# Antibody Fv variants against a HEPN AbiU2-like protein

The target, a HEPN AbiU2-like domain-containing protein from Ignavibacteriota (possibly a single domain of it): MNLSENKLGINNLFKKFKENLLSYLYLLKSEFQEVNVLINELKNYEPFKLDVREATPTHNALNIAVVISYARNFKRSYGFNNIEEINTQLRKDFTDEENKLHKRIITERDKEFAHSDASANDIQIYYREFFSHSRKTVRQLLEKNELLMLQKMVSKIRTEIDNQIKYINN

The starting Fv: VH: EVQLVQSGAEVKKPGSSVKVSCKASGGSFSKSHISWVRQAPGQGLEWMGVIIPILGTANYAQKFQGRVTITADESTSTAYMELSSLRSEDTAVYYCARRRTGSDLVESWGQGTLVTVSS VL: NFMLTQPHSVSESPGKTVTISCTRSSGSLLFHGAQWYQQRPGSAPTTVIYEFFNRPSGVPDRFSGSIDSSSNSASLTISGLKTEDEADYYCQSSNTFSRTYVFGGGTKLTVL

The two are predicted to dock like this:
């Protein structure tokens, strides 16, 4: 009789969904803790220069680390739309200016992926192209006020992650 | 069994506010999710929002965001729904509904409160 | 932001079986859950099915629920129809992340 087997299968799926969502939320919690650390490192870095051509290699590397560590958390999950739904909820309290900064950071990540062929991944070629683009095309370094805004955005995200974990566990 | 008893019917003028109460007896109020659902004459059920005491927050349907406020008083085990800037289209029966944490089962519905908005 | 679509009305004879569908427009119905409510004229709604399959105490076993994840829809099936089953039936699902709920438009069941 298939009704009890279907019901048991669905109950197992609900348990799996809860476990997978909790695992993902704890991953995100760890990821955004690290983003916050990187923002603090960049915010306090000296000498702080807005012109990519004048910024030290360390300043440029920290800026890339902040951009990538933030942006990678907004990838679409294969086979399910849950990532898009949770990502929308994480940003529910963003101001219009915060949403603009978010979209700019995501666009910077997408440009990095568009220049990197998924089937050809030569790290030496990537570094040469990155530094060439930095000297020829002024990449927009995050300004100090934008770092403060991003820190507030990350704080809002971390609060909502904690609320999601609390809701699932209650 | 948990019982939900709502305040009585109200007649309101456009532009005013209404506050409907929903008193719960039985069960743990802190582990309750209290939703408000309305039904205009001849129409279907429309979810308005919920109070989740363990989170200390309320969540609202986008349609009512900015006009509805849902609160709870744990000491009296009473939830409240306040709808402001009333229009004739807000004439409806307003229900409260309770489920507990850990289950999607709505185990109790209030008896309903008719709110009539007329000039 | 999603909608739940139900047929507006269904009818069937006493003793027969009827099935009422509920299709979610976006987001996984299986992930978010589905419930069914019965509302007789002049009365508050009552739960007849929750979490796709489960009957609350007091609901006859001739009420059953199912889900089809490929069509993103749930169904309420009522077998051995009785005239007392004549009512409006609503499906409900949620957005688990925003902690909000949506009802379908309702289905009027007529037992002739």
């Amino acid at each position: 009789m298939n009704l009890s087997e279907n019901k048991l299968g669905i109950n197992n799926l609900f348990k799996k969904f809860k476990e997978n969502l909790l695992s993902y939320l704890y991953l995100l919690k760890s990821e955004f803790q690290e983003v916050n650390v990187l923002i603090n490192e960049l915010k306090n870095y000296e000498p702080f220069k807005l012109d990519v051509r004048e910024a030290t290699p360390t300043h440029n590397a920290l800026n890339i680390a902040v951009v990538i560590s933030y942006a990678r958390n907004f990838k679409r999950s294969y086979g399910f739309n849950n990532i898009e739904e949770i990502n929308t909820q994480l940003r529910k309290d963003f101001t219009d200016e915060e949403n603009k900064l978010h979209k700019r950071i995501i666009t910077e990540r997408d440009k990095e992926f568009a220049h990197s062929d998924a089937s050809a991944n030569d790290i030496q070629i990537y570094y040469r192209e990155f530094f060439s683009h930095s000297r020829k095309t002024v990449r927009q370094l995050l300004e100090k006020n934008e770092l403060l805004m991003l820190q507030k955005m990350v704080s809002k995200i971390r609060t909502e992650i904690d609320n999601q974990i609390k809701y699932i566990n209650n | 069994e948990v019982q939900l008893v709502q305040s009585g019917a109200e007649v309101k003028k456009p532009g005013s506010s209404v506050k409907v109460s929903c008193k719960a007896s039985g069960g743990s109020f802190s582990k309750s999710h209290i939703s408000w659902v309305r039904q205009a004459p001849g129409q279907g059920l429309e979810w308005m929002g919920v109070i989740i005491p363990i989170l200390g927050t309320a969540n609202y349907a986008q349609k009512f965001q900015g006009r509805v406020t849902i609160t709870a008083d744990e000491s009296t085990s009473t939830a409240y729904m306040e709808l402001s800037s009333l229009r004739s289209e807000d004439t409806a029966v307003y229900y409260c509904a309770r489920r507990r944490t850990g289950s999607d089962l709505v185990e109790s519905w209030g008896q309903g409160t008719l709110v009539t908005v007329s000039s | 932001n999603f909608m739940l679509t139900q047929p507006h009305s269904v009818s069937e004879s006493p003793g027969k079986t009827v099935t009422i569908s509920c299709t979610r427009s976006s987001g996984s119905l299986l992930f978010h859950g589905a419930q069914w409510y019965q509302q007789r004229p002049g009365s508050a709604p009552t739960t007849v099915i929750y979490e796709f399959f489960n009957r609350p105490s007091g609901v006859p076993d001739r009420f059953s629920g199912s889900i089809d994840s490929s069509s993103n829809s749930a169904s309420l099936t009522i077998s051995g129809l009785k005239t007392e089953d004549e009512a409006d039936y609503y499906c409900q699902s949620s957005n688990t992340f925003s902690r909000t709920y949506v009802f379908g438009g309702g289905t009027k069941l007529t037992v002739l």

The site was mostly helical. The light chain covered a hydrophobic surface formed by target Ile10, Phe14, Phe17 and Leu21, along with target residues between Asn82 and Gln89. The heavy chain met target Lys166, Tyr167 and Asn170.

All structures and effects on binding described here came from computation, not experiment. Numbering is sequential along each chain, and "the parent" means the best design at that point.

## 1. Light-chain Phe97Met

Predicted affinity fell with light-chain Phe97Met. In CDR-L3, the phenylalanine had rested against target Leu21, Asn82, Glu85, Ile86 and Gln89. Methionine kept a backbone hydrogen bond to target Gln164 and most of the packing, but lost Asn82. A flexible side chain probably filled this space less well than the ring.

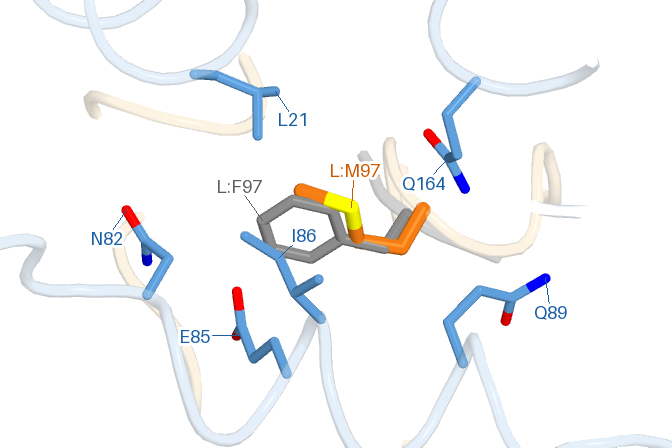
Light-chain Phe97Met, with the old side chain gray, the new one orange, and target Leu21, Asn82, Glu85, Ile86, Gln89 and Gln164 blue. In every panel, a dashed line is a polar contact in that particular model; only those that persist from model to model count as bonds in the text.

## 2. Heavy-chain Arg99Gln

Heavy-chain Arg99Gln left predicted affinity about the same and was not kept. The CDR-H3 arginine had hydrogen-bonded to target Tyr167, whereas glutamine found no lasting partner, so that bond apparently contributed little.

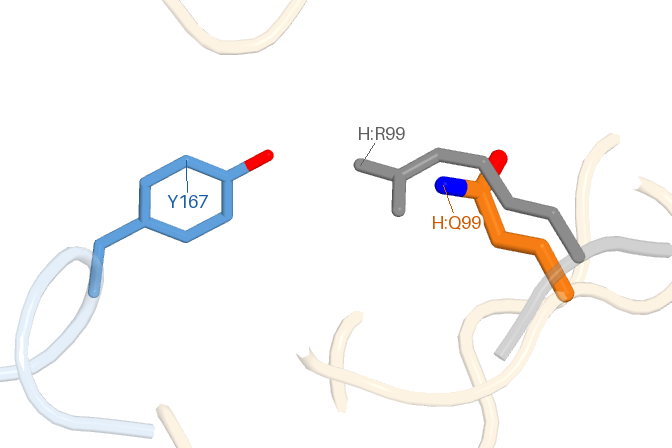
Heavy-chain Arg99Gln beside target Tyr167.

## 3. Light-chain Thr96Asn and Phe97Tyr

The design combining light-chain Thr96Asn and Phe97Tyr ranked worse. Thr96 had only grazed target Gln164 and Tyr167, while Phe97 had packed extensively. The variant could not be placed reliably, so its contacts offered no explanation, and neither replacement could be blamed alone.

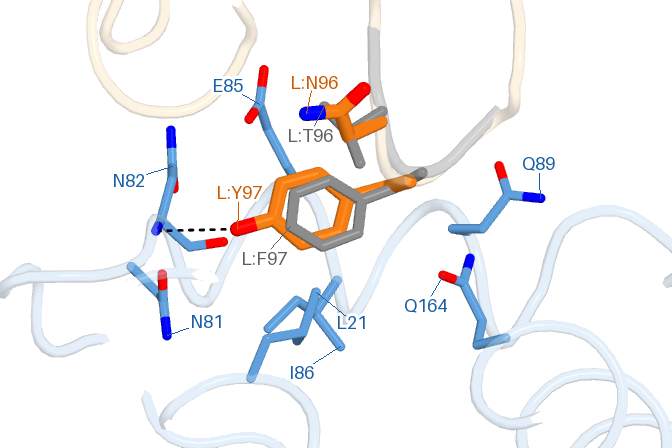
Light-chain Thr96Asn and Phe97Tyr near target Leu21, Asn82, Glu85, Ile86, Gln89 and Gln164.

## 4. Light-chain Phe53Leu and Phe97Lys

With light-chain Phe53Leu and Phe97Lys, predicted affinity was far lower. Phe53 in CDR-L2 had lain against target Lys7 and Ile10, but the new binding geometry was uncertain. Burying a charged lysine near target Leu21 and Ile86 was one plausible cost, though it was not tested separately.

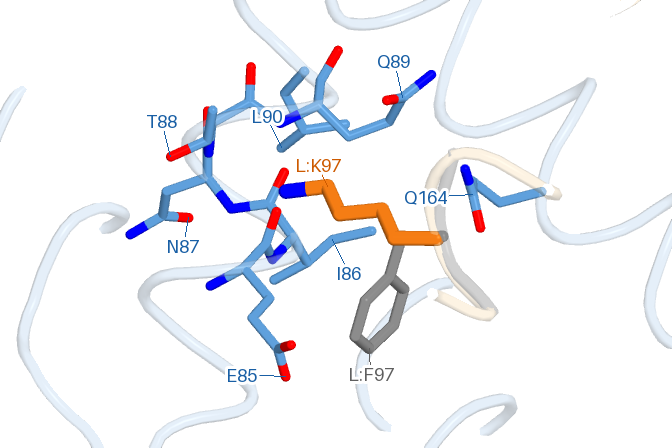
Light-chain Phe97Lys, overlaid on the parent's pose, near target Glu85, Ile86, Gln89 and Gln164.

## 5. Light-chain Phe31Thr and Phe53Val

Light-chain Phe31Thr and Phe53Val together raised predicted affinity, and this design became the parent. In CDR-L1, threonine preserved the ring's contacts with target Phe17 and Asn82 and added a hydrogen bond to Asn82. Valine still met target Lys7 and Ile10. A small hydroxyl-bearing residue may suit the boundary between an aromatic ring and an amide, but either replacement could have supplied the gain.

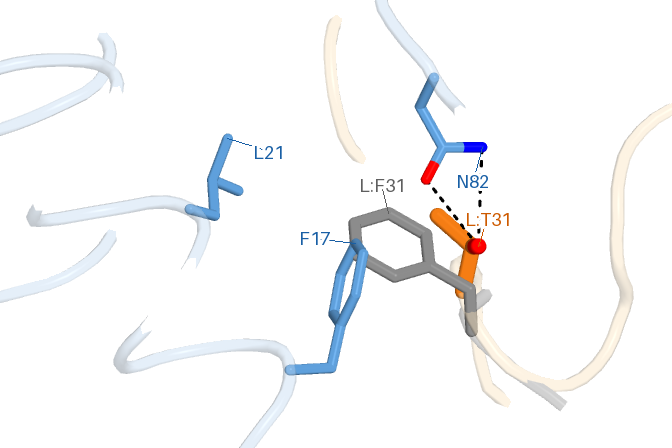
Light-chain Phe31Thr with target Phe17, Leu21 and Asn82.

## 6. Heavy-chain Arg99Asn and light-chain Gly33Ala

Pairing heavy-chain Arg99Asn with light-chain Gly33Ala made little difference to the ranking, and the parent stayed. Alanine in CDR-L1 packed against target Phe14, which glycine had hardly reached. Asparagine lost the hydrogen bond to target Tyr167, and heavy-chain Ile54 lost its backbone bond to target Lys166. These effects may have been small or may have cancelled.

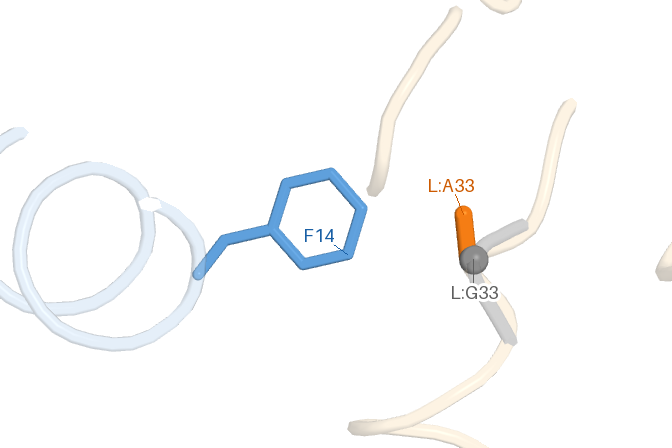
Light-chain Gly33Ala beside target Phe14.

## 7. Light-chain Thr31Met

Light-chain Thr31Met ranked level with the parent and was set aside. Methionine exchanged the contacts with target Phe17 and Asn82, including the hydrogen bond, for packing against target Leu21. Light-chain Leu30 now reached Phe17, perhaps compensating.

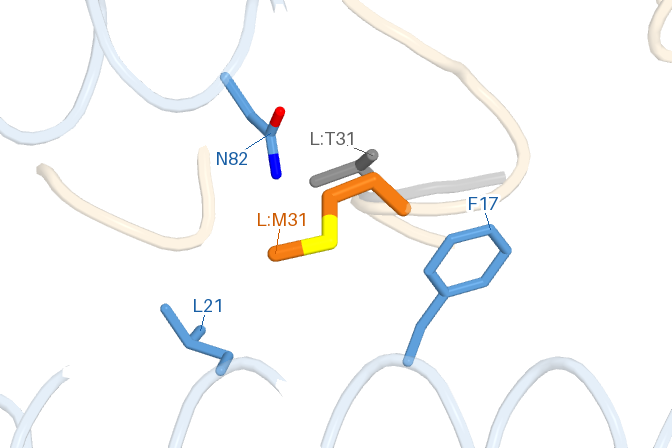
Light-chain Thr31Met among target Phe17, Leu21 and Asn82.

## 8. Heavy-chain Thr101Leu and light-chain Phe52Tyr

Heavy-chain Thr101Leu with light-chain Phe52Tyr was expected neither to help nor to hurt, and was not kept. Leucine in CDR-H3 added target Tyr167 to the existing Asn170 contact, while tyrosine in CDR-L2 covered target Ile10 and Phe14 as phenylalanine had. The backbone bond from heavy-chain Ile54 to target Lys166 disappeared, possibly offsetting the extra packing.

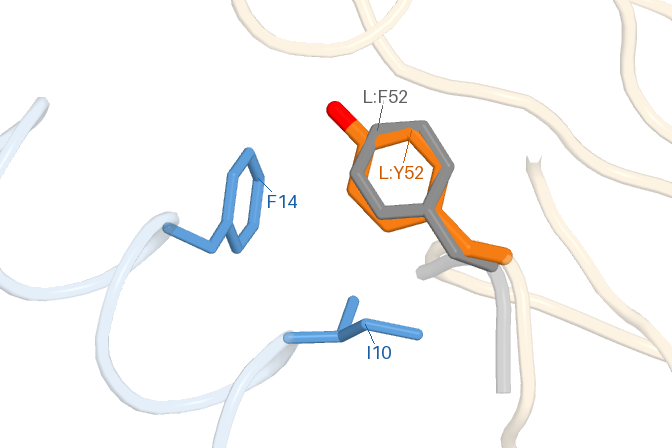
Light-chain Phe52Tyr with target Ile10 and Phe14.

## 9. Light-chain Phe52Ile

The light-chain Phe52Ile design was predicted to bind better and became the parent. Phenylalanine had touched target Ile10 and Phe14, whereas isoleucine kept only Phe14, so the contacts alone did not explain the gain. A compact aliphatic side chain may fit beside the target's ring more comfortably than another aromatic.

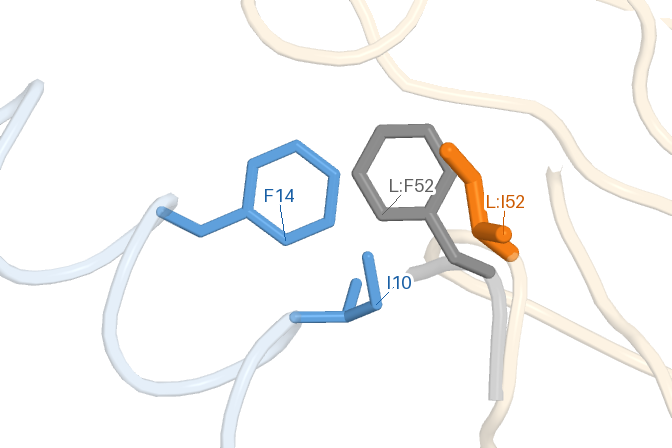
Light-chain Phe52Ile with target Ile10 and Phe14.

## 10. Heavy-chain His33Asp and light-chain Arg99Lys

Predicted affinity rose with heavy-chain His33Asp and light-chain Arg99Lys, and both were carried forward. In CDR-H1, aspartate hydrogen-bonded to target Tyr167, where histidine had only packed. Lysine in CDR-L3 stayed against Tyr167 but gave up arginine's salt bridge to target Glu160.

Heavy-chain contacts with Tyr167 also shifted: Thr101 gained packing, Gly102 gained a backbone hydrogen bond, and Arg99 lost its bond. A carboxylate is a good acceptor for a tyrosine hydroxyl, so this arrangement may explain the gain, although neither replacement was tried alone.

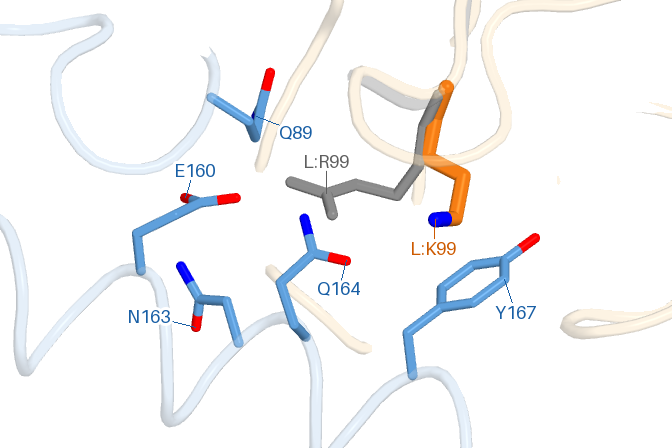
Light-chain Arg99Lys near target Glu160, Gln164 and Tyr167.

## 11. Light-chain Gly33Val

Light-chain Gly33Val brought no clear change in predicted affinity, so glycine stayed. Valine turned a glancing contact with target Phe14 into packing. However, light-chain Ile67 and Thr96 lost touch with target Ile10 and Phe17 respectively, suggesting that the added bulk merely redistributed contacts.

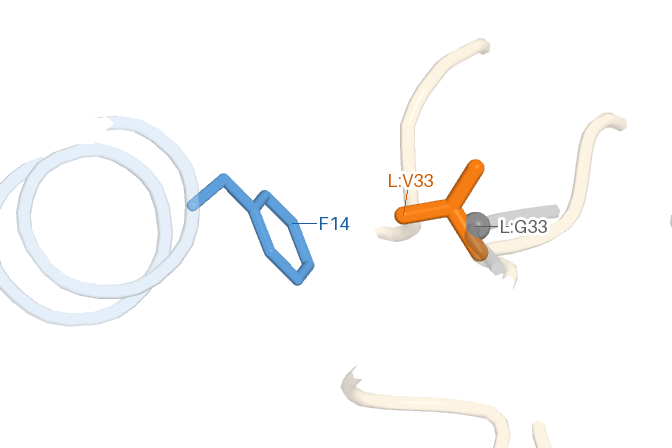
Light-chain Gly33Val beside target Phe14.

## 12. Light-chain Thr31Ile

The ranking held steady with light-chain Thr31Ile, which was not adopted. Isoleucine packed against target Phe17 and Asn82 without threonine's hydrogen bond to the latter. As with methionine, nonpolar contact seemed able to stand in for that bond.

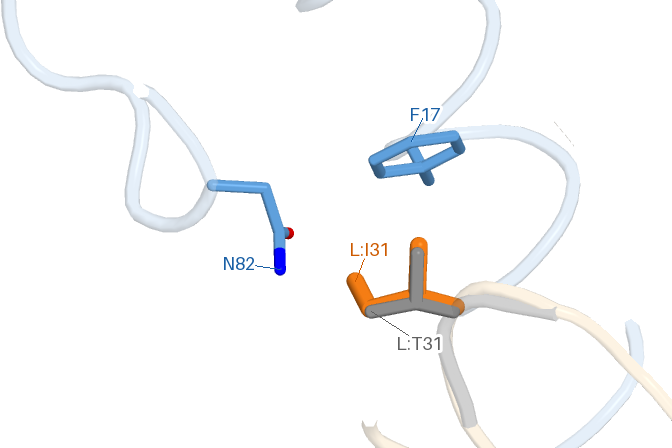
Light-chain Thr31Ile with target Phe17 and Asn82.

## 13. Heavy-chain Thr101Phe and light-chain Gly33Tyr

Heavy-chain Thr101Phe plus light-chain Gly33Tyr ranked far worse. In the parent, threonine lay against target Tyr167 and Asn170, and glycine just brushed target Phe14. The variant had no dependable modelled placement. Large rings at such small positions might have crowded the interface, but their separate effects were unknown.

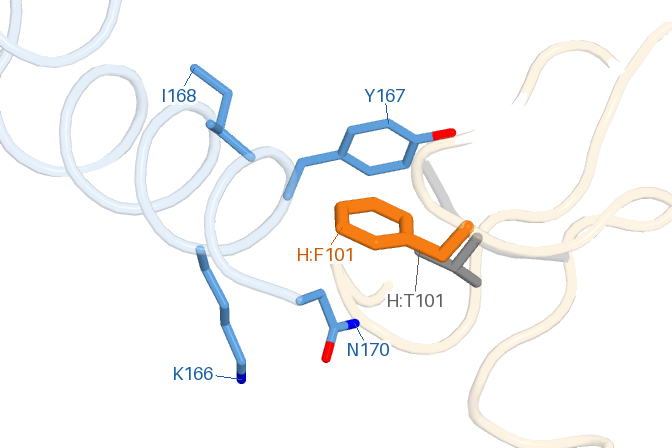
Heavy-chain Thr101Phe, overlaid on the parent's pose, near target Lys166, Tyr167 and Asn170.

## 14. Heavy-chain Asp33Ile and Ile54Glu

Predicted affinity fell sharply with heavy-chain Asp33Ile and Ile54Glu. Isoleucine could not reproduce aspartate's hydrogen bond to target Tyr167. In CDR-H2, glutamate lost the backbone bond to target Lys166 and most of the packing against Asn170.

Heavy-chain Leu55 also left target Asn163, and heavy-chain Thr101 and Gly102 lost their Tyr167 contacts. The heavy chain's hold apparently loosened broadly, outweighing a new bond from light-chain Ser69 to the backbone of target Met1.

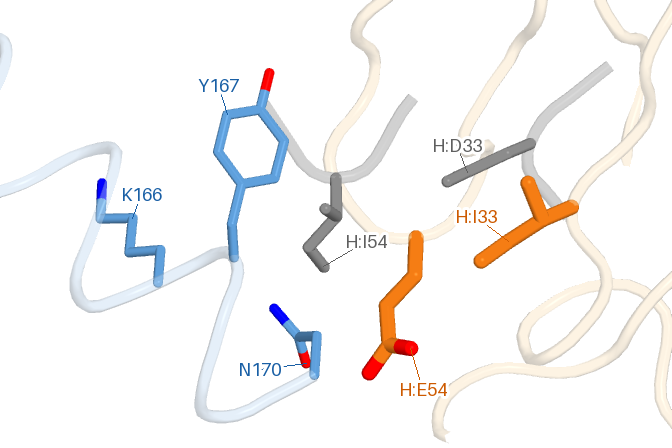
Heavy-chain Asp33Ile and Ile54Glu with target Lys166, Tyr167 and Asn170.

## 15. Heavy-chain Thr101Phe and light-chain Phe97Ile

The design with heavy-chain Thr101Phe and light-chain Phe97Ile was predicted to bind far worse. The new phenylalanine retained threonine's contacts with target Tyr167 and Asn170, but isoleucine no longer reached target Phe17 or Asn82.

Hydrogen bonds from heavy-chain Asp33 and Gly102 to Tyr167, and from light-chain Thr31 to Asn82, disappeared. Others formed, from heavy-chain Arg99 to Tyr167 and from light-chain His32 and Lys99 to target Asn82 and Gln164 respectively. Poorer filling by isoleucine, crowding by the new ring, or both may have been responsible.

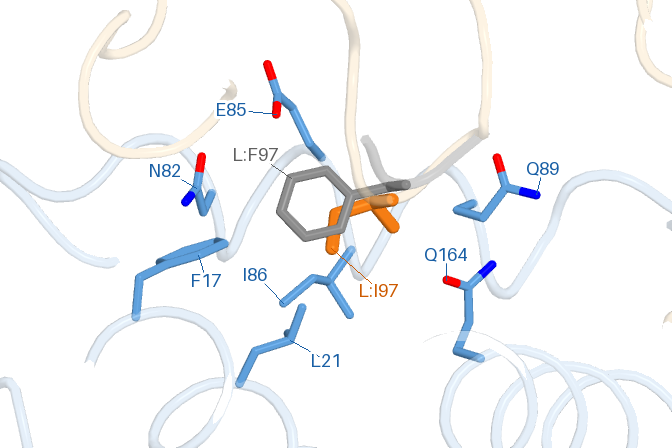
Light-chain Phe97Ile among target Phe17, Leu21, Asn82, Glu85, Ile86 and Gln89.

## 16. Heavy-chain Thr101Ser

Heavy-chain Thr101Ser left predicted affinity essentially unchanged, and the parent was retained. Serine traded packing against target Tyr167 and Asn170 for a backbone hydrogen bond to Asn170. Heavy-chain Ile54 reached Tyr167 and light-chain Lys99 bonded to target Gln164, which may have balanced the loss.

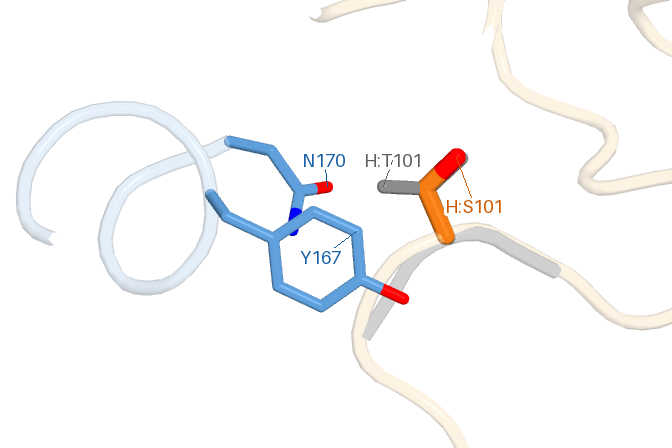
Heavy-chain Thr101Ser with target Tyr167 and Asn170.

## 17. Light-chain Leu30Ile and Lys99Arg

Light-chain Leu30Ile and Lys99Arg together ranked about the same as the parent and were not kept. Isoleucine in CDR-L1 added target Phe14 to leucine's Leu13 contact. Arginine stayed against target Tyr167 and restored the salt bridge to Glu160, which again seemed to offer little advantage.

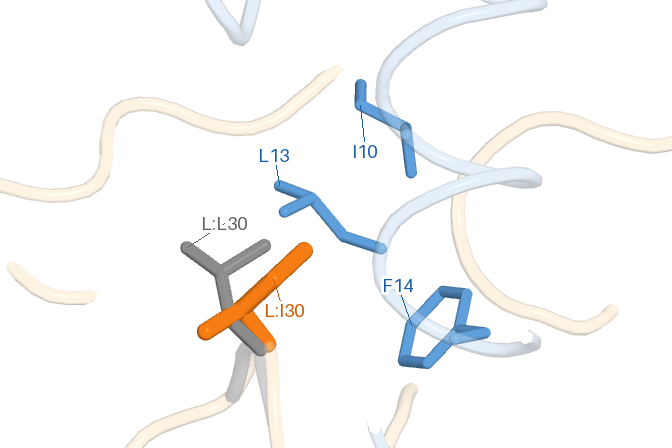
Light-chain Leu30Ile near target Ile10, Leu13 and Phe14.

## The best design and what the target favors

Design 10 was the best overall: VH: EVQLVQSGAEVKKPGSSVKVSCKASGGSFSKSDISWVRQAPGQGLEWMGVIIPILGTANYAQKFQGRVTITADESTSTAYMELSSLRSEDTAVYYCARRRTGSDLVESWGQGTLVTVSS VL: NFMLTQPHSVSESPGKTVTISCTRSSGSLLTHGAQWYQQRPGSAPTTVIYEIVNRPSGVPDRFSGSIDSSSNSASLTISGLKTEDEADYYCQSSNTFSKTYVFGGGTKLTVL

It carried heavy-chain His33Asp and light-chain Phe31Thr, Phe52Ile, Phe53Val and Arg99Lys. It ranked far better than the start, and its interface was modelled with confidence.

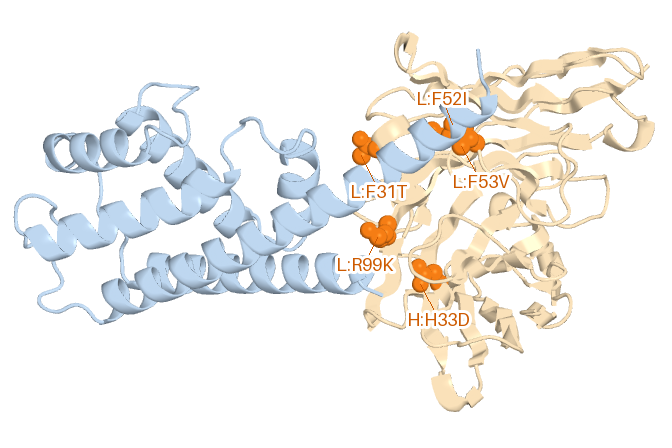
The final complex, with the target pale blue, the binder pale orange, and side chains that differ from the start as orange spheres.

In the light chain, the predictions favored phenylalanine at 97, against target Phe17, Leu21 and Ile86; every design that replaced it ranked worse. Elsewhere they favored smaller side chains: isoleucine at 52 beside target Phe14, and threonine at 31 paired with valine at 53. Position 31 also accepted methionine or isoleucine, and lysine or arginine appeared workable at 99.

In the heavy chain, the predictions favored surrounding target Tyr167 with a hydrogen-bond acceptor at 33, the backbone of Gly102, and nonpolar residues at 54 and 55 along target Lys166 to Asn170. Position 101 tolerated serine, threonine or leucine.

The combinations to avoid, by these predictions, were heavy-chain Ile33 with Glu54, and large rings at heavy-chain 101 and light-chain 33, although each was tried only in paired replacements. An extra contact or salt bridge did not reliably raise predicted affinity.